User: The target is a nuclear transport factor 2 family protein from Loigolactobacillus.

Target sequence: MEAELTLVKTMLNTILTHQELTRLDEFFHPAFIAVLNGENINRTRYIERLTDLKTSNADITDLKIRDLFWSEKGAVTAHYIALITPENGRIDQVDVLALWQFKAGKLIFVNEVAWPLSPVAADFAADRTFIHQYII

Starting minibinder: MKTFLERMKEYLEKRGAGKYFSFFENIYNSLSEERKKEYEEKVEKLAEKYLKKYKNYSPKESPEFMHYFLIDVFKLLRN

Predicted structure:
Amino acid sequence: MEAELTLVKTMLNTILTHQELTRLDEFFHPAFIAVLNGENINRTRYIERLTDLKTSNADITDLKIRDLFWSEKGAVTAHYIALITPENGRIDQVDVLALWQFKAGKLIFVNEVAWPLSPVAADFAADRTFIHQYII
Amino acid sequence: MKTFLERMKEYLEKRGAGKYFSFFENIYNSLSEERKKEYEEKVEKLAEKYLKKYKNYSPKESPEFMHYFLIDVFKLLRN
């Protein structure tokens, strides 16, 4: 329970906020699979999206966790807002709901739903290439 | 007779939000059987509230309204 909550919080900070992608194996099980806005992707594709985000210069600069809790069947679920600073310096917000599952002390599954919160963030996120890089 | 999950799948699909059903299903399956019974009742009330509030809403034009529904569904998980 507390260990799983801590793993998710630490992963969000390390991988998403600080983009320390050399540490991916500390958090993600080799068999990790994701569902992102209804799209099934494997571990390799998920890592490619994280790498593409890092090279895009549209950084996730902060995560504002609204709710984070452990379920009775061992999942962690969260509601958080990702703050994205594109090159133009304007701060955009993405509203995220996520459910994580665990195996052998690592993340083995995520189902994530993410939406922009502003009209500008919606236009920015509607670019199909960019929206895939944001929503991981 | 349709199950709760079957009814919610149809609800989401009719509103252009079928791609979010797997998230809803994962949330539901993360609950104990006791929590599921209470959750079903509260979710059905929420679904009816959203149906009434957005009766002229086009899910294909503005799918973020279903995201707000999912946020409210998520908030029901709080103890």

Advisor: All structures and binding outcomes here are computed from modeled complexes, not measured.

User: The first round makes L77V and R78Q in the binder. Both original residues touch target F69, and R78 forms a salt bridge with target D67. True or false: these mutations favor predicted binding.

Advisor: False; predicted binding is about the same. Both new residues still touch F69, and the lost salt bridge seems dispensable. The starting design remains the parent.

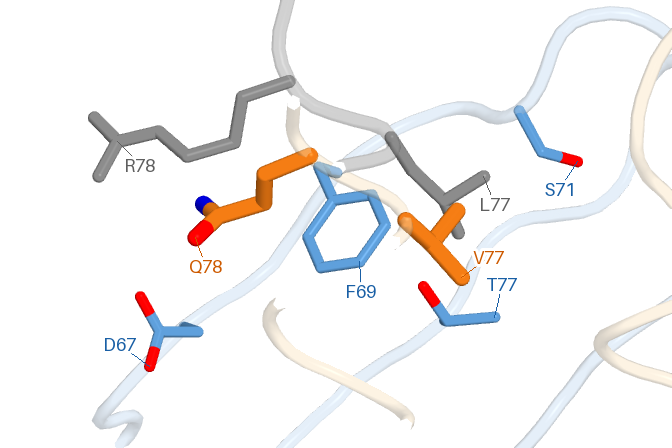
R78Q and L77V near target D67 and F69, with old side chains gray, new ones orange and target residues blue. Only one of the repeated predictions is pictured each time, with dashes for its possible hydrogen bonds; the description keeps to bonds found in a majority of the models.

User: Next come F23L and N29H. Binder F23 rests on target L97, A98, N111 and V113, while N29 grazes target K73. Is the prediction gain, loss or neutral?

Advisor: Loss, so both are dropped. L23 keeps only N111 and V113, and H29 still grazes K73. Thinner packing may contribute, but this round cannot separate the mutations.

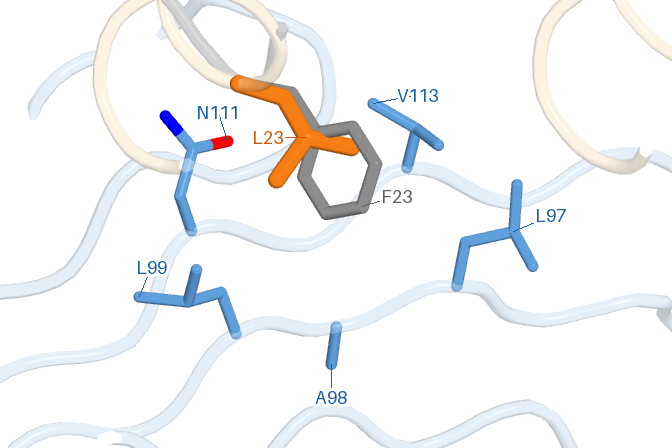
F23L beside target L97, N111 and V113.

User: Is F23Y, at that same site, likely to reinforce the interaction?

Advisor: No, it is predicted to undermine it severely. The binder shifts, and Y23 keeps target L97 and N111 but loses A98 and V113. The added hydroxyl probably fits poorly against this largely nonpolar patch.

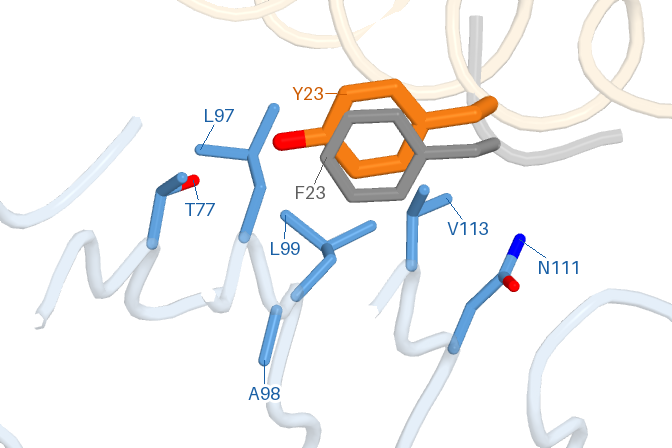
F23Y beside target L97, A98, N111 and V113.

User: Binder F74, in the fourth helix, contacts target D67, F69, T77, A78, H79 and L97. Is F74V expected to enhance or reduce affinity?

Advisor: It is expected to enhance it, and this variant becomes the parent. V74 touches just F69, T77 and L97, while binder K19 gains contact with target N37. A compact hydrophobic side chain may let the helix settle more comfortably against the target's strands.

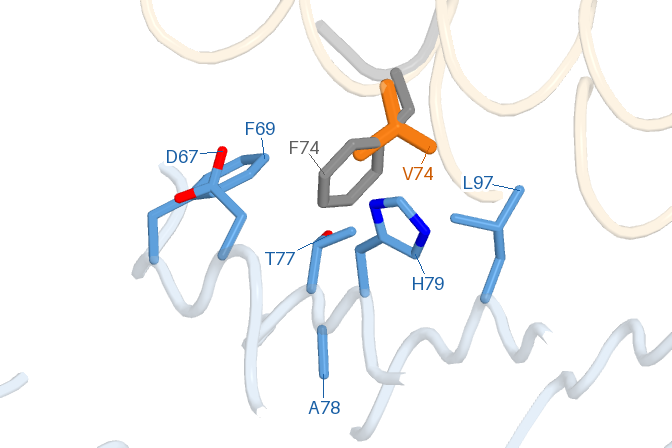
F74V near target F69, T77 and L97.

User: Tell me if F23L alone, replacing the ring on the target's L97 and V113 patch, compromises predicted binding.

Advisor: No, predicted binding is intact, though the parent stays. L23 holds target L97, N111 and V113, so leucine seems an adequate hydrophobic substitute. The earlier loss may reflect N29H or the different parent.

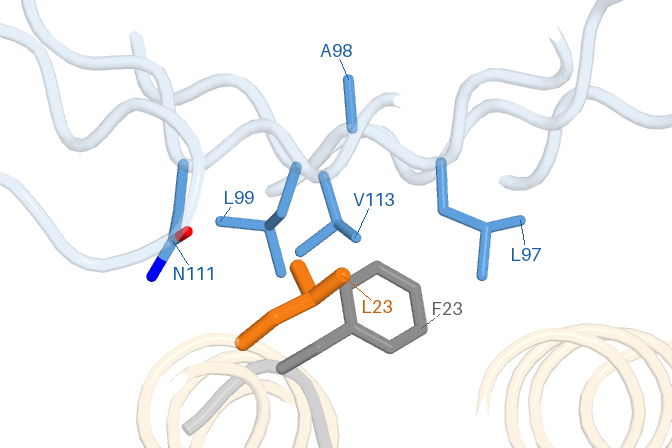
F23L facing target L97, N111 and V113.

User: Binder N26 lies against target L99 and F109 and hydrogen-bonds to N111; binder R35 touches target E72. Following N26Y and R35M, how does predicted binding compare with the parent's?

Advisor: It is far worse. Y26 hydrogen-bonds to target Q101 instead, and M35 still touches E72. The binder shifts, and its S22 and S32 lose hydrogen bonds to N111 and E72. Tyrosine's bulk may be responsible, though removing a positive charge near E72 could also matter.

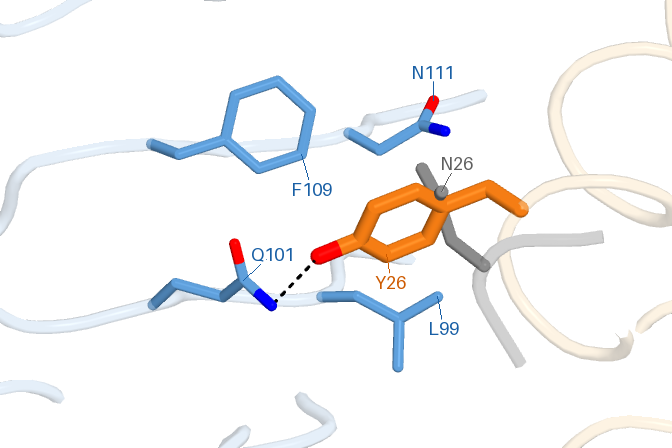
N26Y among target L99, Q101, F109 and N111.

User: Binder K19 leans on target N37. True or false: K19Q would favor binding in the model.

Advisor: False; predicted binding is essentially unaffected. Q19 only brushes target N37 and G38, suggesting the lysine contact matters little.

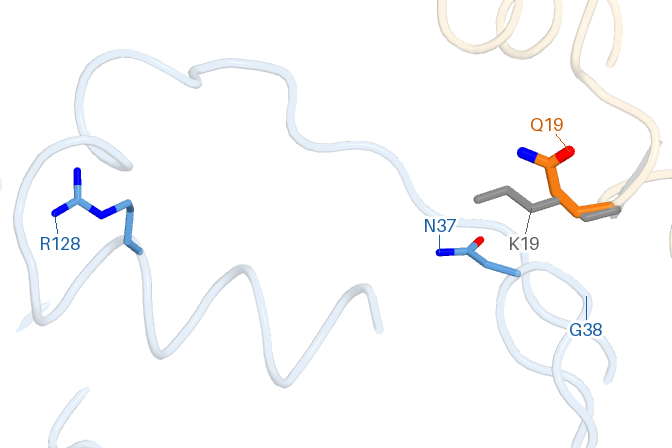
K19Q near target N37 and G38.

User: Binder E64 has no steady target contact, while H67 hydrogen-bonds to target D95 and touches W115. Label E64M with H67F as a predicted gain, loss or neutral.

Advisor: Neutral, so neither is kept. M64 reaches W115, and F67 spreads over target D95, V96, L97, V113, A114 and W115. The added packing may merely offset the lost hydrogen bond.

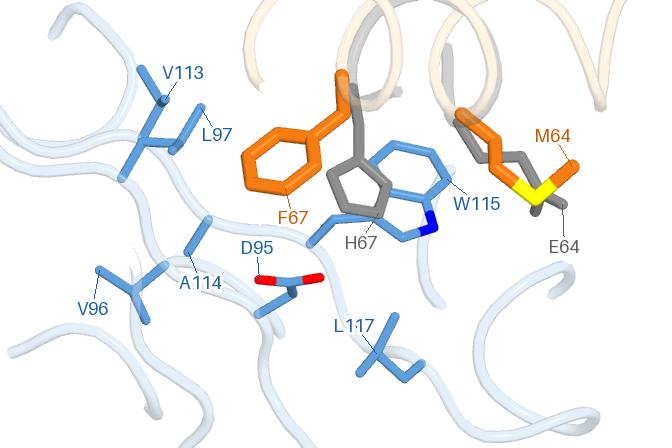
H67F and E64M near target D95 and W115.

User: Now H67F, again replacing the partner of target D95, comes with Y68F, whose tyrosine has no steady target contact. Is the interaction likely to be reinforced?

Advisor: No, it is predicted to stay much as it is. F67 again covers the surface from D95 to W115, while F68 remains uninvolved.

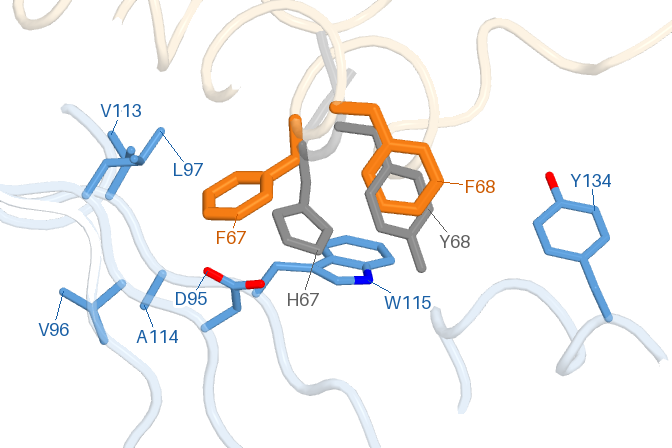
H67F and Y68F with target D95, L97 and W115.

User: Is H67F by itself, at that D95 and W115 site, expected to raise or lower affinity?

Advisor: Neither is expected. The ring makes the same broad contacts, which supports an even trade between hydrogen bonding and hydrophobic packing.

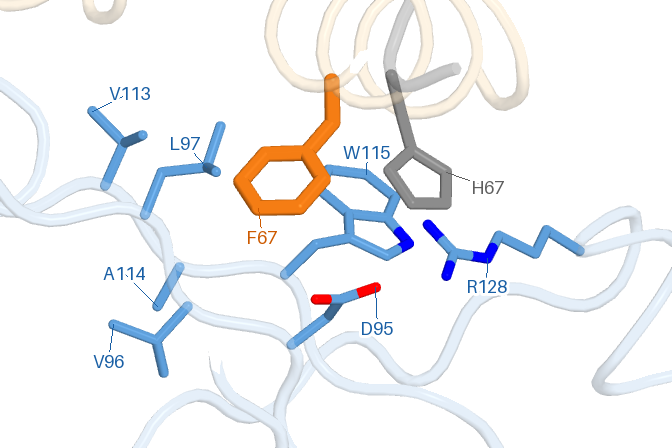
H67F against target D95, V113 and W115.

User: Binder L31, in a loop, skims target E72 and K73, and E64 has no steady partner. Do L31T and E64M compromise predicted binding?

Advisor: They don't; they strengthen it in the prediction, giving a new parent. M64 packs against target W115, T31 grazes K73, and binder E33 gains a salt bridge to K73. Methionine suits a tryptophan surface, and threonine may adjust the loop, but neither mutation is tested alone.

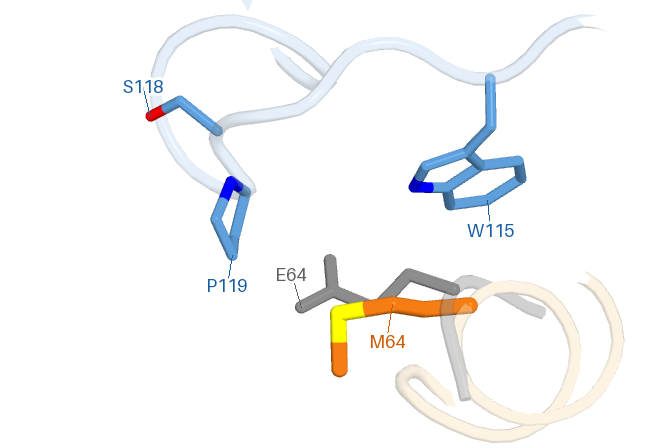
E64M beside target W115.

User: Binder F21 has no steady target contact. H67 now hydrogen-bonds to target D95's side chain and backbone and touches L97, V113, A114 and W115. How does F21Y with H67F compare in predicted binding?

Advisor: It is comparable, and the parent stays. Y21 remains off the interface, and F67 covers much the same surface as histidine, so either ring seems to serve.

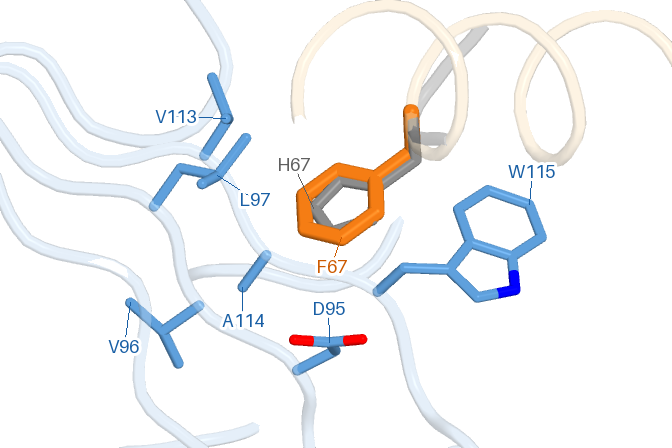
H67F near target D95, L97 and W115.

User: In this parent, binder K19 only brushes target N37 and G38. True or false: K19Q improves predicted binding.

Advisor: False; the prediction hardly changes. Q19 is equally peripheral, which likely explains the indifference.

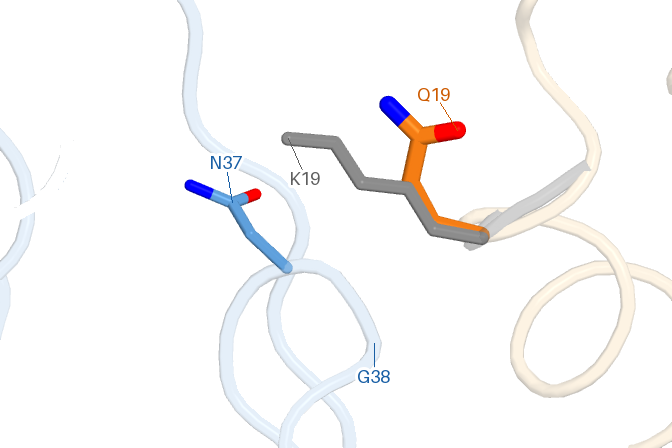
K19Q next to target N37 and G38.

User: Binder F23 still sits on target L97, A98, N111 and V113. Is F23Q a predicted gain, loss or neutral?

Advisor: A large loss. Q23 hydrogen-bonds to the backbone of L97 and N111 and still touches V113, but that probably cannot repay burying a polar amide. With leucine tolerated and tyrosine disfavored, the site appears to want a purely nonpolar side chain.

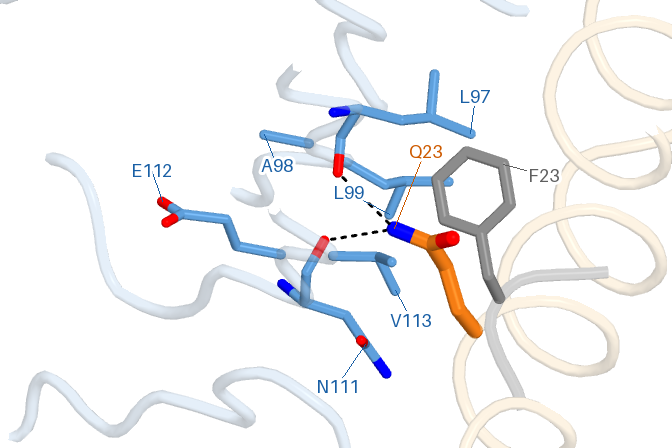
F23Q among target L97, N111 and V113.

User: Binder Y68 makes glancing contact with target L117. Is Y68F likely to reinforce the interaction?

Advisor: No, predicted binding is left about as it is. F68 has no steady target contact, so the hydroxyl apparently contributes little.

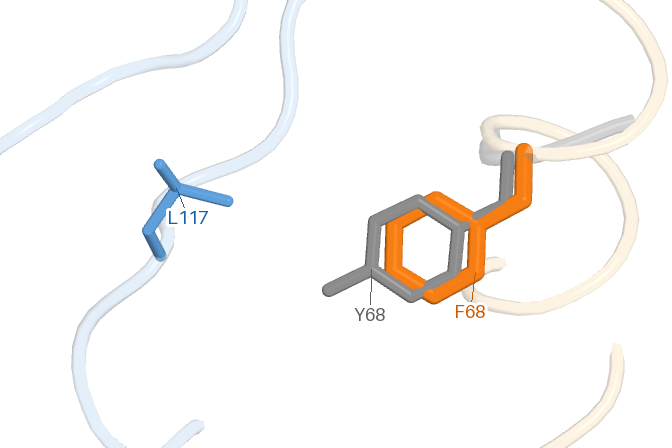
Y68F near target L117.

User: Binder T31 grazes target K73, and E41 has no steady target contact. Are T31L and E41K expected to enhance or reduce affinity?

Advisor: They are expected to do neither. L31 skims target E72 and K73, and K41 stays clear. This hints that threonine is not essential to the earlier gain, although E41K clouds the comparison.

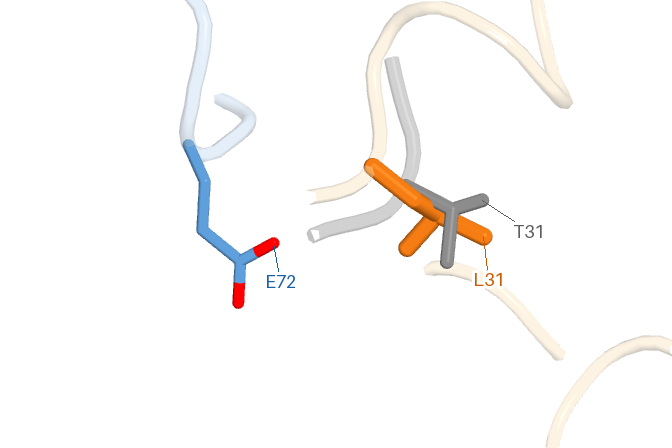
T31L near target E72.

User: Binder Y20 touches target N37 and V113. Tell me if Y20M compromises predicted binding.

Advisor: No, it holds up in the prediction, without displacing the parent. M20 loses N37 but keeps V113, so nonpolar contact there may be enough.

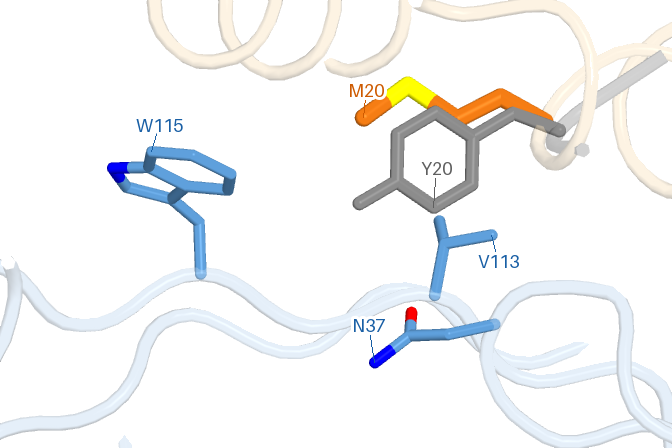
Y20M with target N37, V113 and W115.

User: Binder S22 hydrogen-bonds to target N111, and L77 rests on target F69. Following S22E and L77K, how does predicted binding compare?

Advisor: It is worse than the parent's. E22 loses the hydrogen bond and only skirts target V35, F109 and N111, while K77 still touches F69. Either the missing bond or a charge against that aromatic ring could explain it.

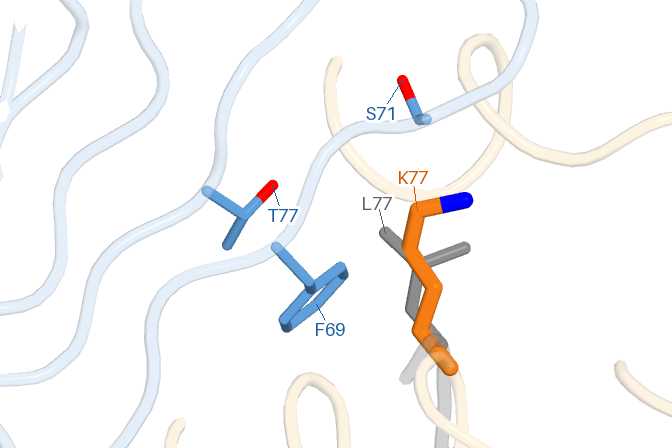
L77K beside target F69.

User: Which design is best overall, and what does this target want?

Advisor: The best carries F74V, L31T and E64M, and is predicted to bind far better than the start, with a confidently modeled interface.

Final sequence: MKTFLERMKEYLEKRGAGKYFSFFENIYNSTSEERKKEYEEKVEKLAEKYLKKYKNYSPKESPMFMHYFLIDVVKLLRN

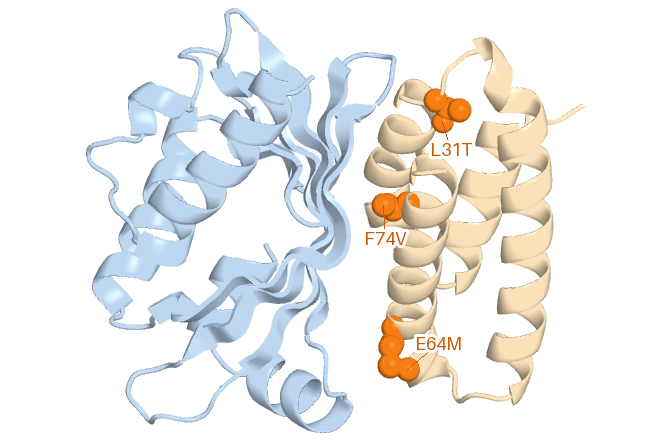
The final complex, with the target pale blue, the binder pale orange and side chains that differ from the start as orange spheres.

The predictions favor a binder whose second and fourth helices lay nonpolar side chains across the target's strands. Binder position 23 needs phenylalanine or leucine against target L97 and V113. At 74, compact valine is preferred to phenylalanine near target F69 and T77, while I71 covers target H79 and L97. Histidine or phenylalanine suits 67, by target D95 and W115, and methionine at 64 may add useful packing on W115.

Binder S22 and N26, which hydrogen-bond to target N111, are probably best kept small and polar, and 77 hydrophobic, though that evidence comes from paired mutations. Positions 19, 20, 68 and 78 tolerate the substitutions tried. The predictions argue most clearly against tyrosine or glutamine at 23, and also against N26Y with R35M and S22E with L77K.